Biochemist: What surface does this 94-residue minibinder cover on its target, the Psychrobacillus sporulation lipoprotein YhcN/YlaJ?

Target: MKKSIIFFLLALSLGACSSAQEQVIFPSDDSTSLNPIIQKHDTIHGYKSVINEEAILVAISINRFDRFNKTKIEKKLTKQIEKAFPEKEVLVSGDQKVMWEVESIIEQKPKKEDLKKLIEKIKSLSKEET

Starting binder: SLISPKDRRRFMRRFNKLMEEMEKGNPEESLKAMGMIMNVLRDMLREIFEQAGIKSEKIKRAIIQSLNKQFEAAYDAGLAEEFFRREFTILLNL

Backbone model:
């Protein structure tokens, strides 16, 4: 009964001990609390984020078999982050191209002025379809 | 079992429909059906966590991520259908 439930859940959890969710925020000393919001999404296994005074840009890594639902995941996470940080313009993307752009920014470690330009470039590219 | 009779019937209908879609679909439809079956299994796990009184978000996340990884390994081994049927039966009867 309760012992068999506990045993089954313990057996499942053994497979998770080699797994770590990747989470990167730039600037690295930014205290923005994205992880409590993002870690509630079972469909996401990692993220990288770039943050300035005006914007939060998040590239998410969606599980292979949950990518069919990308748009819904992006919209839900966007609303949750907007609620937590109403003063920020939020962009959430599950696209690999956006992840590459975010990784490039994090590697460059741009200064404040250049960071703003790079964030605006990505926001402009994501709105191109409208 | 920890899953109510009402939820048991609901999960069974969702699962059976999606298993048919996985088997009959073209490759794109089959992949989508597999993702939706994983949603069913994760919903069943969340119900089990509630009924068993498991509240630790860290433990719940670890268990769900283990399920996700086990499915990916099963899919790569050509055992997706066997994985779904086994896990659904186990979860339904906890």
């Amino acid at each position: 009964m309760k012992k068999s439930i506990i045993f089954f859940l313990l057996a499942l959890s053994l497979g998770a001990c080699s797994s770590a969710q990747e989470q990167v925020i730039f600037p690295s000393d930014d205290s923005t609390s994205l992880n409590p919001i993002i870690q509630k999404h079972d469909t996401i296994h990692g993220y990288k984020s770039v943050i300035n005074e005006e914007a939060i840009l998040v590239a998410i890594s969606i599980n292979r078999f949950d990518r069919f639902n990308k748009t819904k995941i992006e919209k839900k996470l966007t609303k949750q982050i907007e609620k937590a940080f109403p003063e920020k313009e939020v962009l959430v993307s599950g696209d690999q191209k956006v992840m590459w752009e975010v990784e490039s920014i994090i590697e460059q470690k741009p200064k404040k002025e250049d960071l703003k330009k790079l964030i605006e470039k990505i926001k402009s590219l994501s709105k191109e379809e409208t | 079992s920890l899953i109510s009779p009402k939820d048991r019937r609901r999960f069974m209908r969702r699962f059976n429909k999606l298993m048919e879609e996985m088997e009959k679909g073209n490759p794109e439809e089959s992949l989508k059906a597999m993702g939706m079956i994983m949603n069913v299994l994760r919903d069943m796990l969340r119900e089990i966590f509630e009924q068993a009184g498991i509240k630790s978000e860290k433990i719940k996340r670890a268990i769900i991520q283990s399920l996700n990884k086990q499915f990916e390994a099963a899919y790569d081994a050509g055992l997706a259908e066997e994985f779904f049927r086994r896990e659904f039966t186990i979860l339904l009867n906890l």

Structural biologist: It covers the target's hydrophobic N-terminal helix, the region around Asp42, and a loop carrying Arg64, Phe65, Asp66 and Phe68. All structures and binding effects here are computed predictions, not measurements.

Biochemist: What does p.Arg42His + p.Leu94Tyr do to the binder?

Structural biologist: It brings a large predicted loss, with no reliable placement. Originally, Arg42 forms a salt bridge with target Asp66, and Leu94 rests against target Phe8. Losing charge or adding bulk could be responsible.

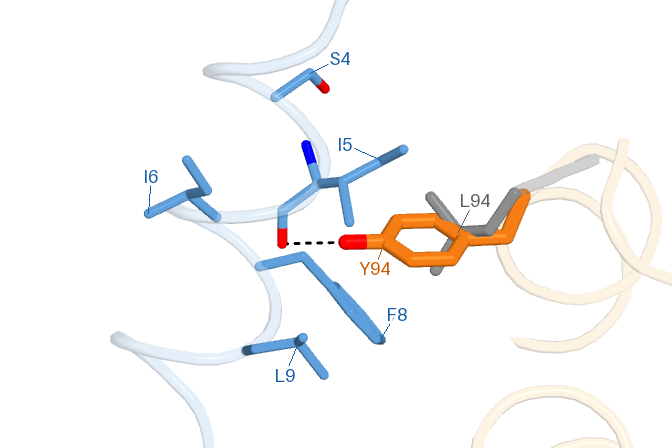
Binder p.Leu94Tyr near target Ile5 and Phe8, with the old side chain gray, the new orange and target residues blue. Throughout, dashed lines are the polar contacts of just the one model drawn; a bond that most other predictions lack is treated as absent in the text.

Biochemist: And p.Lys69Ser + p.Phe71Gly, in helix 3?

Structural biologist: The modelled interface holds level. A hydrogen bond to target Ser19 goes, as does most of position 71's contact with target Phe65. New contacts may compensate: binder Met38 with target Phe65, and binder Glu72 with target Arg64.

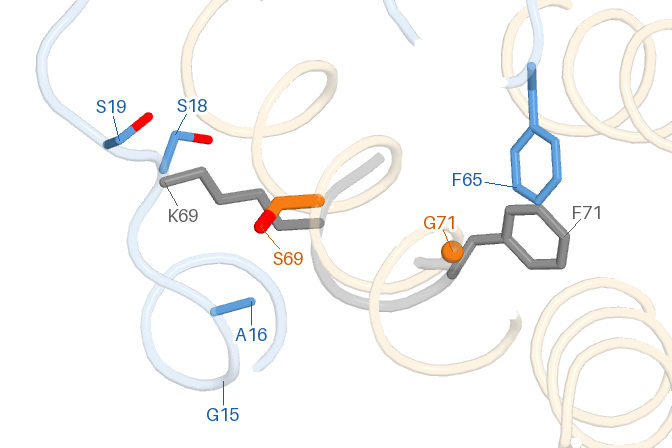
Binder p.Lys69Ser + p.Phe71Gly near target Ser19 and Phe65.

Biochemist: What about p.Tyr75Trp?

Structural biologist: The modelled interface deteriorates sharply, leaving no dependable arrangement. Tyr75 lies against target Phe65, where tryptophan's larger ring may not fit.

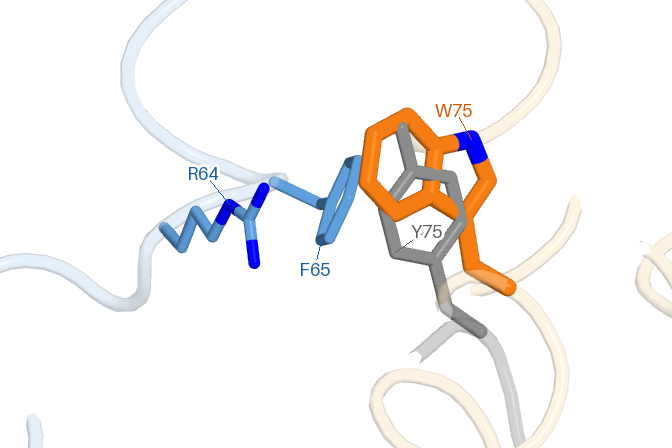
Binder p.Tyr75Trp beside target Arg64 and Phe65.

Biochemist: How does p.Ile90Leu fare in helix 4?

Structural biologist: The prediction is essentially unchanged. Both hydrophobic isomers cover target Phe8, apparently equally well.

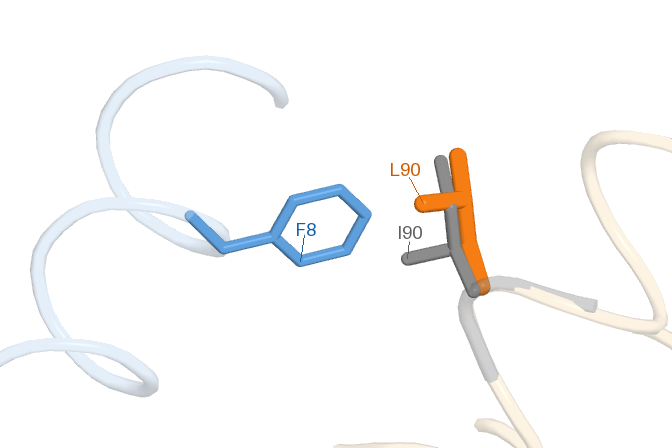
Binder p.Ile90Leu beside target Phe8.

Biochemist: And p.Gly35Phe, in helix 2?

Structural biologist: A large predicted loss, without a trustworthy placement. Glycine skims target Phe65, Asp66 and Phe68, so a ring probably collides with that loop.

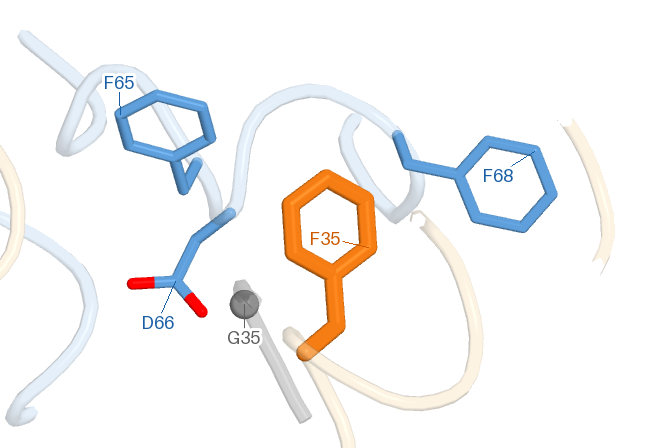
Binder p.Gly35Phe near target Phe65, Asp66 and Phe68.

Biochemist: What comes of p.Ala52Met, in the same helix?

Structural biologist: The modelled interface improves. Alanine hardly reaches target Ile5, whereas methionine's longer, flexible chain meets both Ile5 and Leu9, plausibly burying more hydrophobic surface. This candidate becomes the current lead.

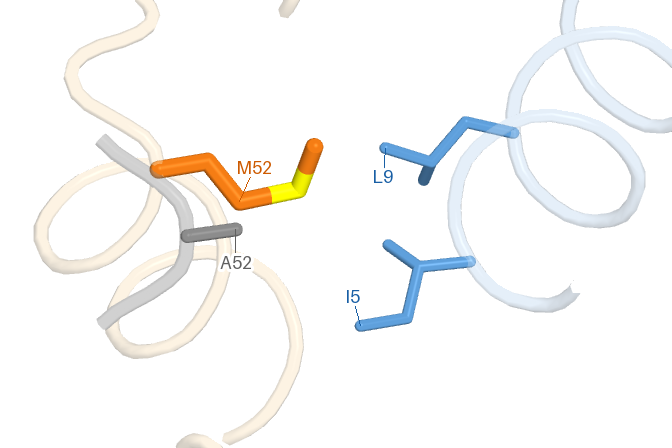
Binder p.Ala52Met beside target Ile5 and Leu9.

Biochemist: Add p.Leu2Ile + p.Leu31Thr to that lead?

Structural biologist: That gives a predicted loss. The positions still contact target Ile5 and Phe65, respectively, while binder Met34 replaces Glu72 against that phenylalanine. Small, polar threonine may cover the ring less well, but neither replacement is isolated.

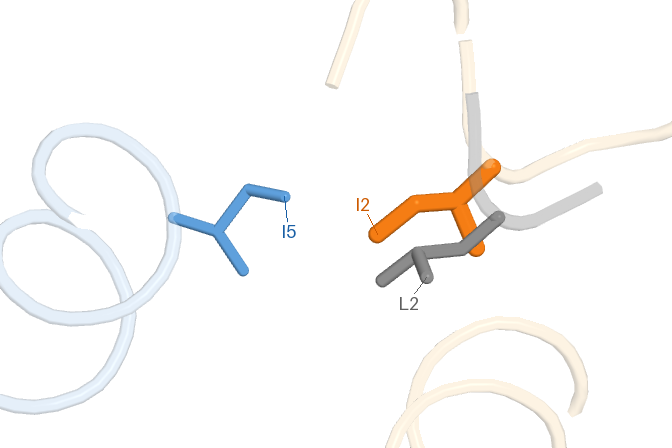
Binder p.Leu2Ile beside target Ile5.

Biochemist: What about p.Arg46Asn, in helix 2?

Structural biologist: The modelled interface deteriorates. A salt bridge with target Asp42 becomes a hydrogen bond, suggesting that a neutral partner is less suited to this carboxylate.

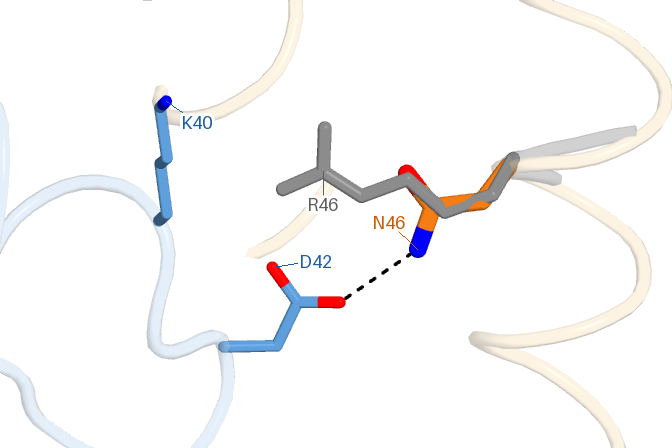
Binder p.Arg46Asn near target Lys40 and Asp42.

Biochemist: And p.Arg42Asn + p.Ser66Val?

Structural biologist: The predicted loss is large. Asparagine gives up the salt bridge to target Asp66; valine keeps touching target Leu12 but lacks serine's hydroxyl for bonding to its backbone. Contacts elsewhere with target Phe68, Leu9 and the Asp42 backbone also go. Both candidates replacing binder Arg42 fare badly, though neither changes it alone.

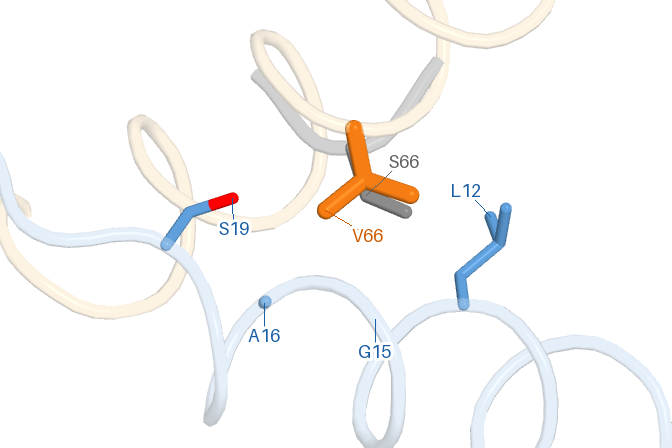
Binder p.Ser66Val near target Leu12, Gly15 and Ala16.

Biochemist: How does p.Arg46Glu compare?

Structural biologist: The modelled interface deteriorates severely, and the binder's placement becomes uncertain. Glutamate probably repels target Asp42, consistent with the smaller penalty for neutral asparagine.

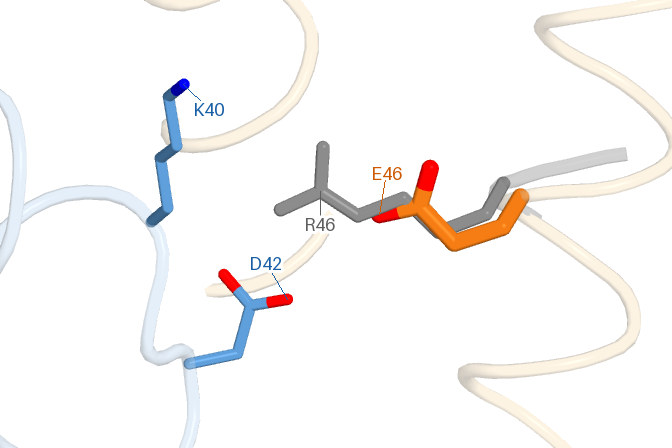
Binder p.Arg46Glu near target Lys40 and Asp42.

Biochemist: And p.Arg61Tyr, in helix 3?

Structural biologist: A predicted gain, carried forward with Met52. Arginine hydrogen-bonds to target Gln21 and the backbones of Gln39, His41 and Ile44. Tyrosine keeps the Ile44 bond and nestles among target Ser19, Ala20, Gln21, Gln39, His41 and Asp42, so its ring may fill this site better. Binder Arg42 also gains a salt bridge to target Asp42, and binder Gln65 switches its hydrogen bond to target Asn63.

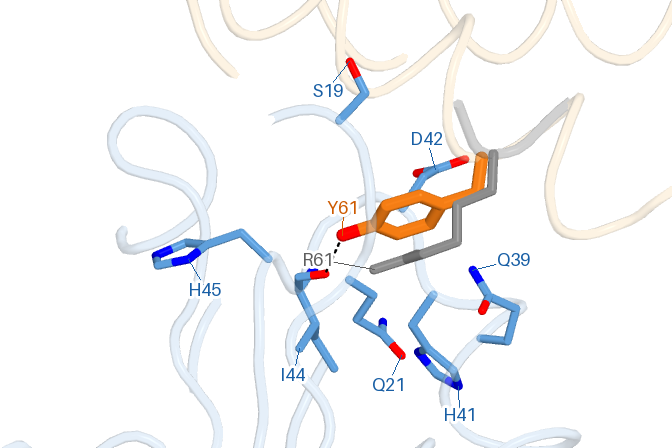
Binder p.Arg61Tyr among target Gln21, Gln39, His41 and Ile44.

Biochemist: What does p.Leu31Glu + p.Ser66Thr do?

Structural biologist: It leaves the prediction about level. Glutamate stays against target Phe65 and pairs with target Arg64. Serine only grazes target Ser19 in the current lead; threonine hydrogen-bonds to it and to the target's Leu12 backbone. The contacts don't explain why no gain follows.

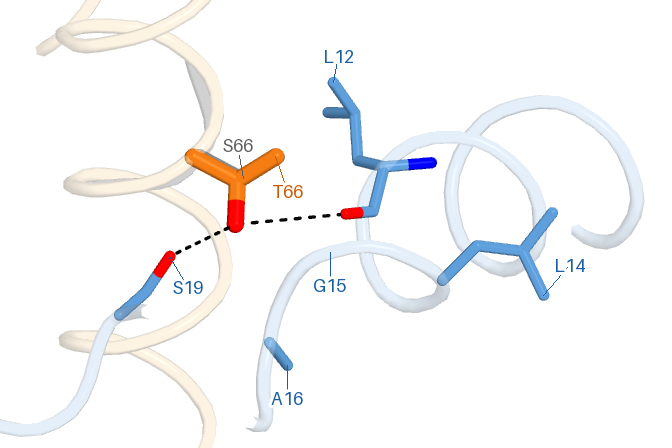
Binder p.Ser66Thr near target Leu12 and Ser19.

Biochemist: And p.Met34Ala + p.Ser66Thr?

Structural biologist: Again, no appreciable predicted change. Met34 has no persistent target contact, and alanine merely brushes target Phe65. Threonine meets target Leu12 and bonds to Ser19, without evident net benefit.

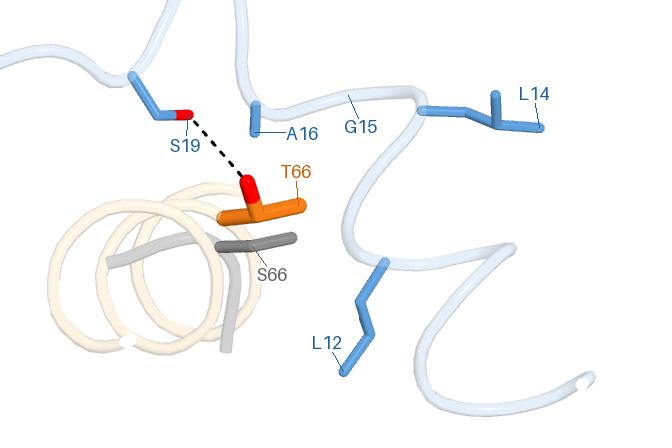
Binder p.Ser66Thr beside target Leu12, Ala16 and Ser19.

Biochemist: What about p.Lys69Glu?

Structural biologist: A predicted loss. Lysine's hydrogen bond to the target's Ser18 backbone disappears, leaving only glancing contacts. Since serine is tolerated here in an earlier pair, the trouble may be negative charge near the carbonyls ending the target helix.

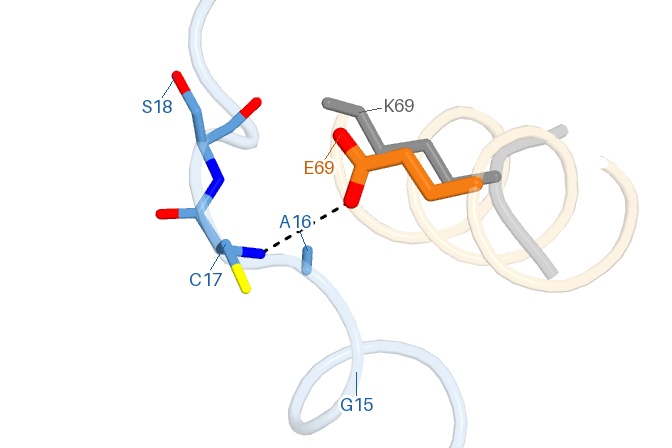
Binder p.Lys69Glu near target Gly15, Cys17 and Ser18.

Biochemist: How about p.Ala62Ser + p.Ser66Thr?

Structural biologist: The modelled interface neither improves nor deteriorates. Position 62 remains marginal near target Ser19, while threonine again bonds to the target's Leu12 backbone. Threonine appears tolerated in all three pairings.

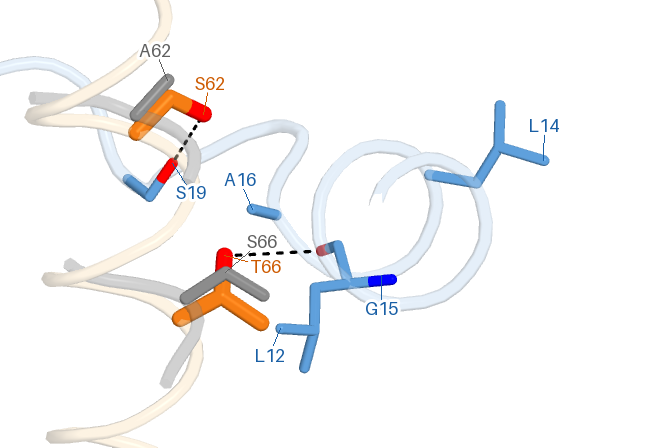
Binder p.Ala62Ser + p.Ser66Thr near target Leu12, Ala16 and Ser19.

Biochemist: And p.Ala62Ser alone?

Structural biologist: The prediction hardly moves. Either small residue just brushes target Ser19, although binder Ser66 picks up contact with target Ala16.

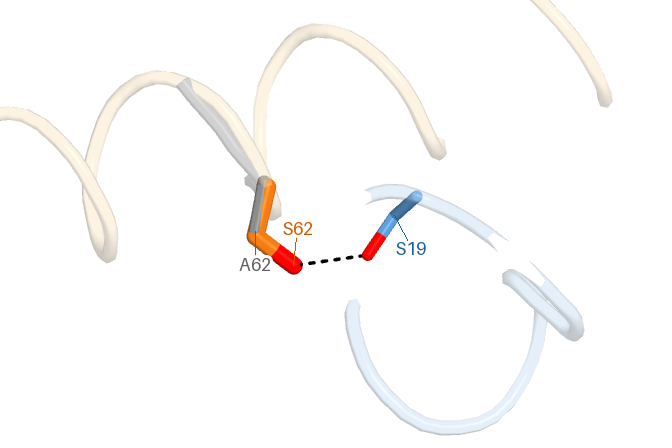
Binder p.Ala62Ser beside target Ser19.

Biochemist: What happens with p.Glu87Gln, in helix 4?

Structural biologist: No real predicted difference. Glutamate has no lasting target contact and glutamine scarcely reaches target Phe8, so this charge seems peripheral.

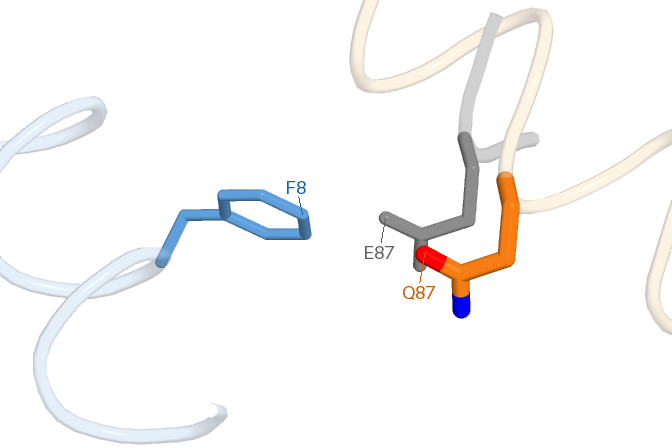
Binder p.Glu87Gln near target Phe8.

Biochemist: And p.Gln65Leu, in helix 3?

Structural biologist: The modelled interface deteriorates greatly. Glutamine touches target Ser19 and hydrogen-bonds to Asn63; leucine cannot make that bond and meets target His45 instead. Binder Arg42 loses its bridge to target Asp42, and binder Tyr61 loses some packing, suggesting that glutamine supports its neighbours.

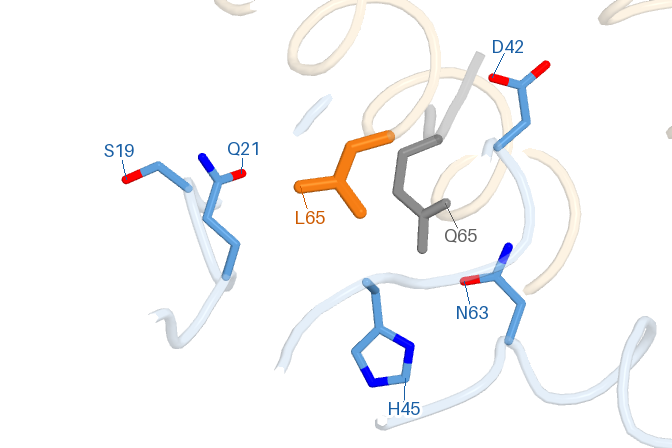
Binder p.Gln65Leu near target Ser19, His45 and Asn63.

Biochemist: What about p.Phe15Ser + p.Glu57Ile?

Structural biologist: A predicted gain, and both replacements are kept. Position 15, in helix 1, makes no sustained target contact either way. In helix 3, glutamate touches target Lys40, while isoleucine covers both Gln39 and Lys40; binder Ser66 also regains target Ala16. Broader nonpolar packing may help, but the replacements' contributions cannot be separated.

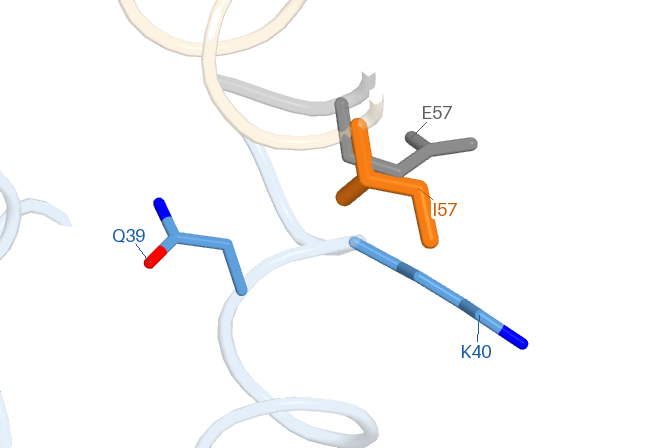
Binder p.Glu57Ile beside target Gln39 and Lys40.

Biochemist: Which candidate comes out best overall?

Structural biologist: The one carrying p.Phe15Ser + p.Ala52Met + p.Glu57Ile + p.Arg61Tyr, a large predicted gain over the start.

Its sequence: SLISPKDRRRFMRRSNKLMEEMEKGNPEESLKAMGMIMNVLRDMLREIFEQMGIKSIKIKYAIIQSLNKQFEAAYDAGLAEEFFRREFTILLNL

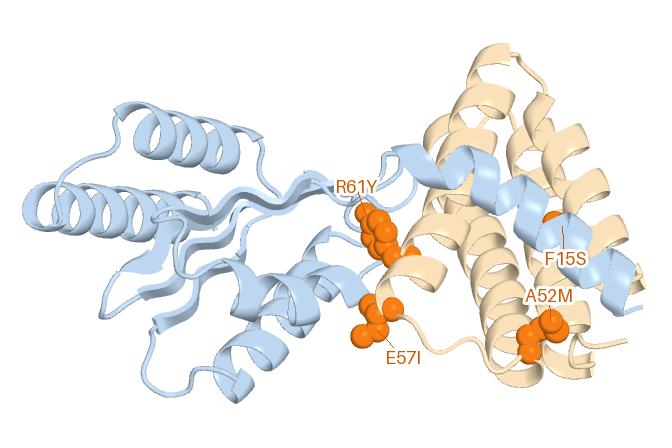
The final complex, with the target pale blue, the binder pale orange and side chains differing from the start as orange spheres.

Biochemist: So what does this target want from a binder?

Structural biologist: The predictions favor hydrophobic cover for its N-terminal helix: methionine at binder position 52 against target Ile5, and isoleucine or leucine at 90 against target Phe8. Around target Asp42 and Asn63, they favor the binder's positive Arg46, aromatic Tyr61 and hydrogen-bonding Gln65. Binder Arg42, bridging target Asp42 and Asp66, and binder Ile57 also look useful, though that evidence comes from paired replacements.

Against the target's Phe65 loop, they favor keeping binder Gly35 and Tyr75 over adding bulk. The other things to avoid on the binder are neutralizing or reversing the charge at 46, putting leucine at 65 and placing an acid at 69.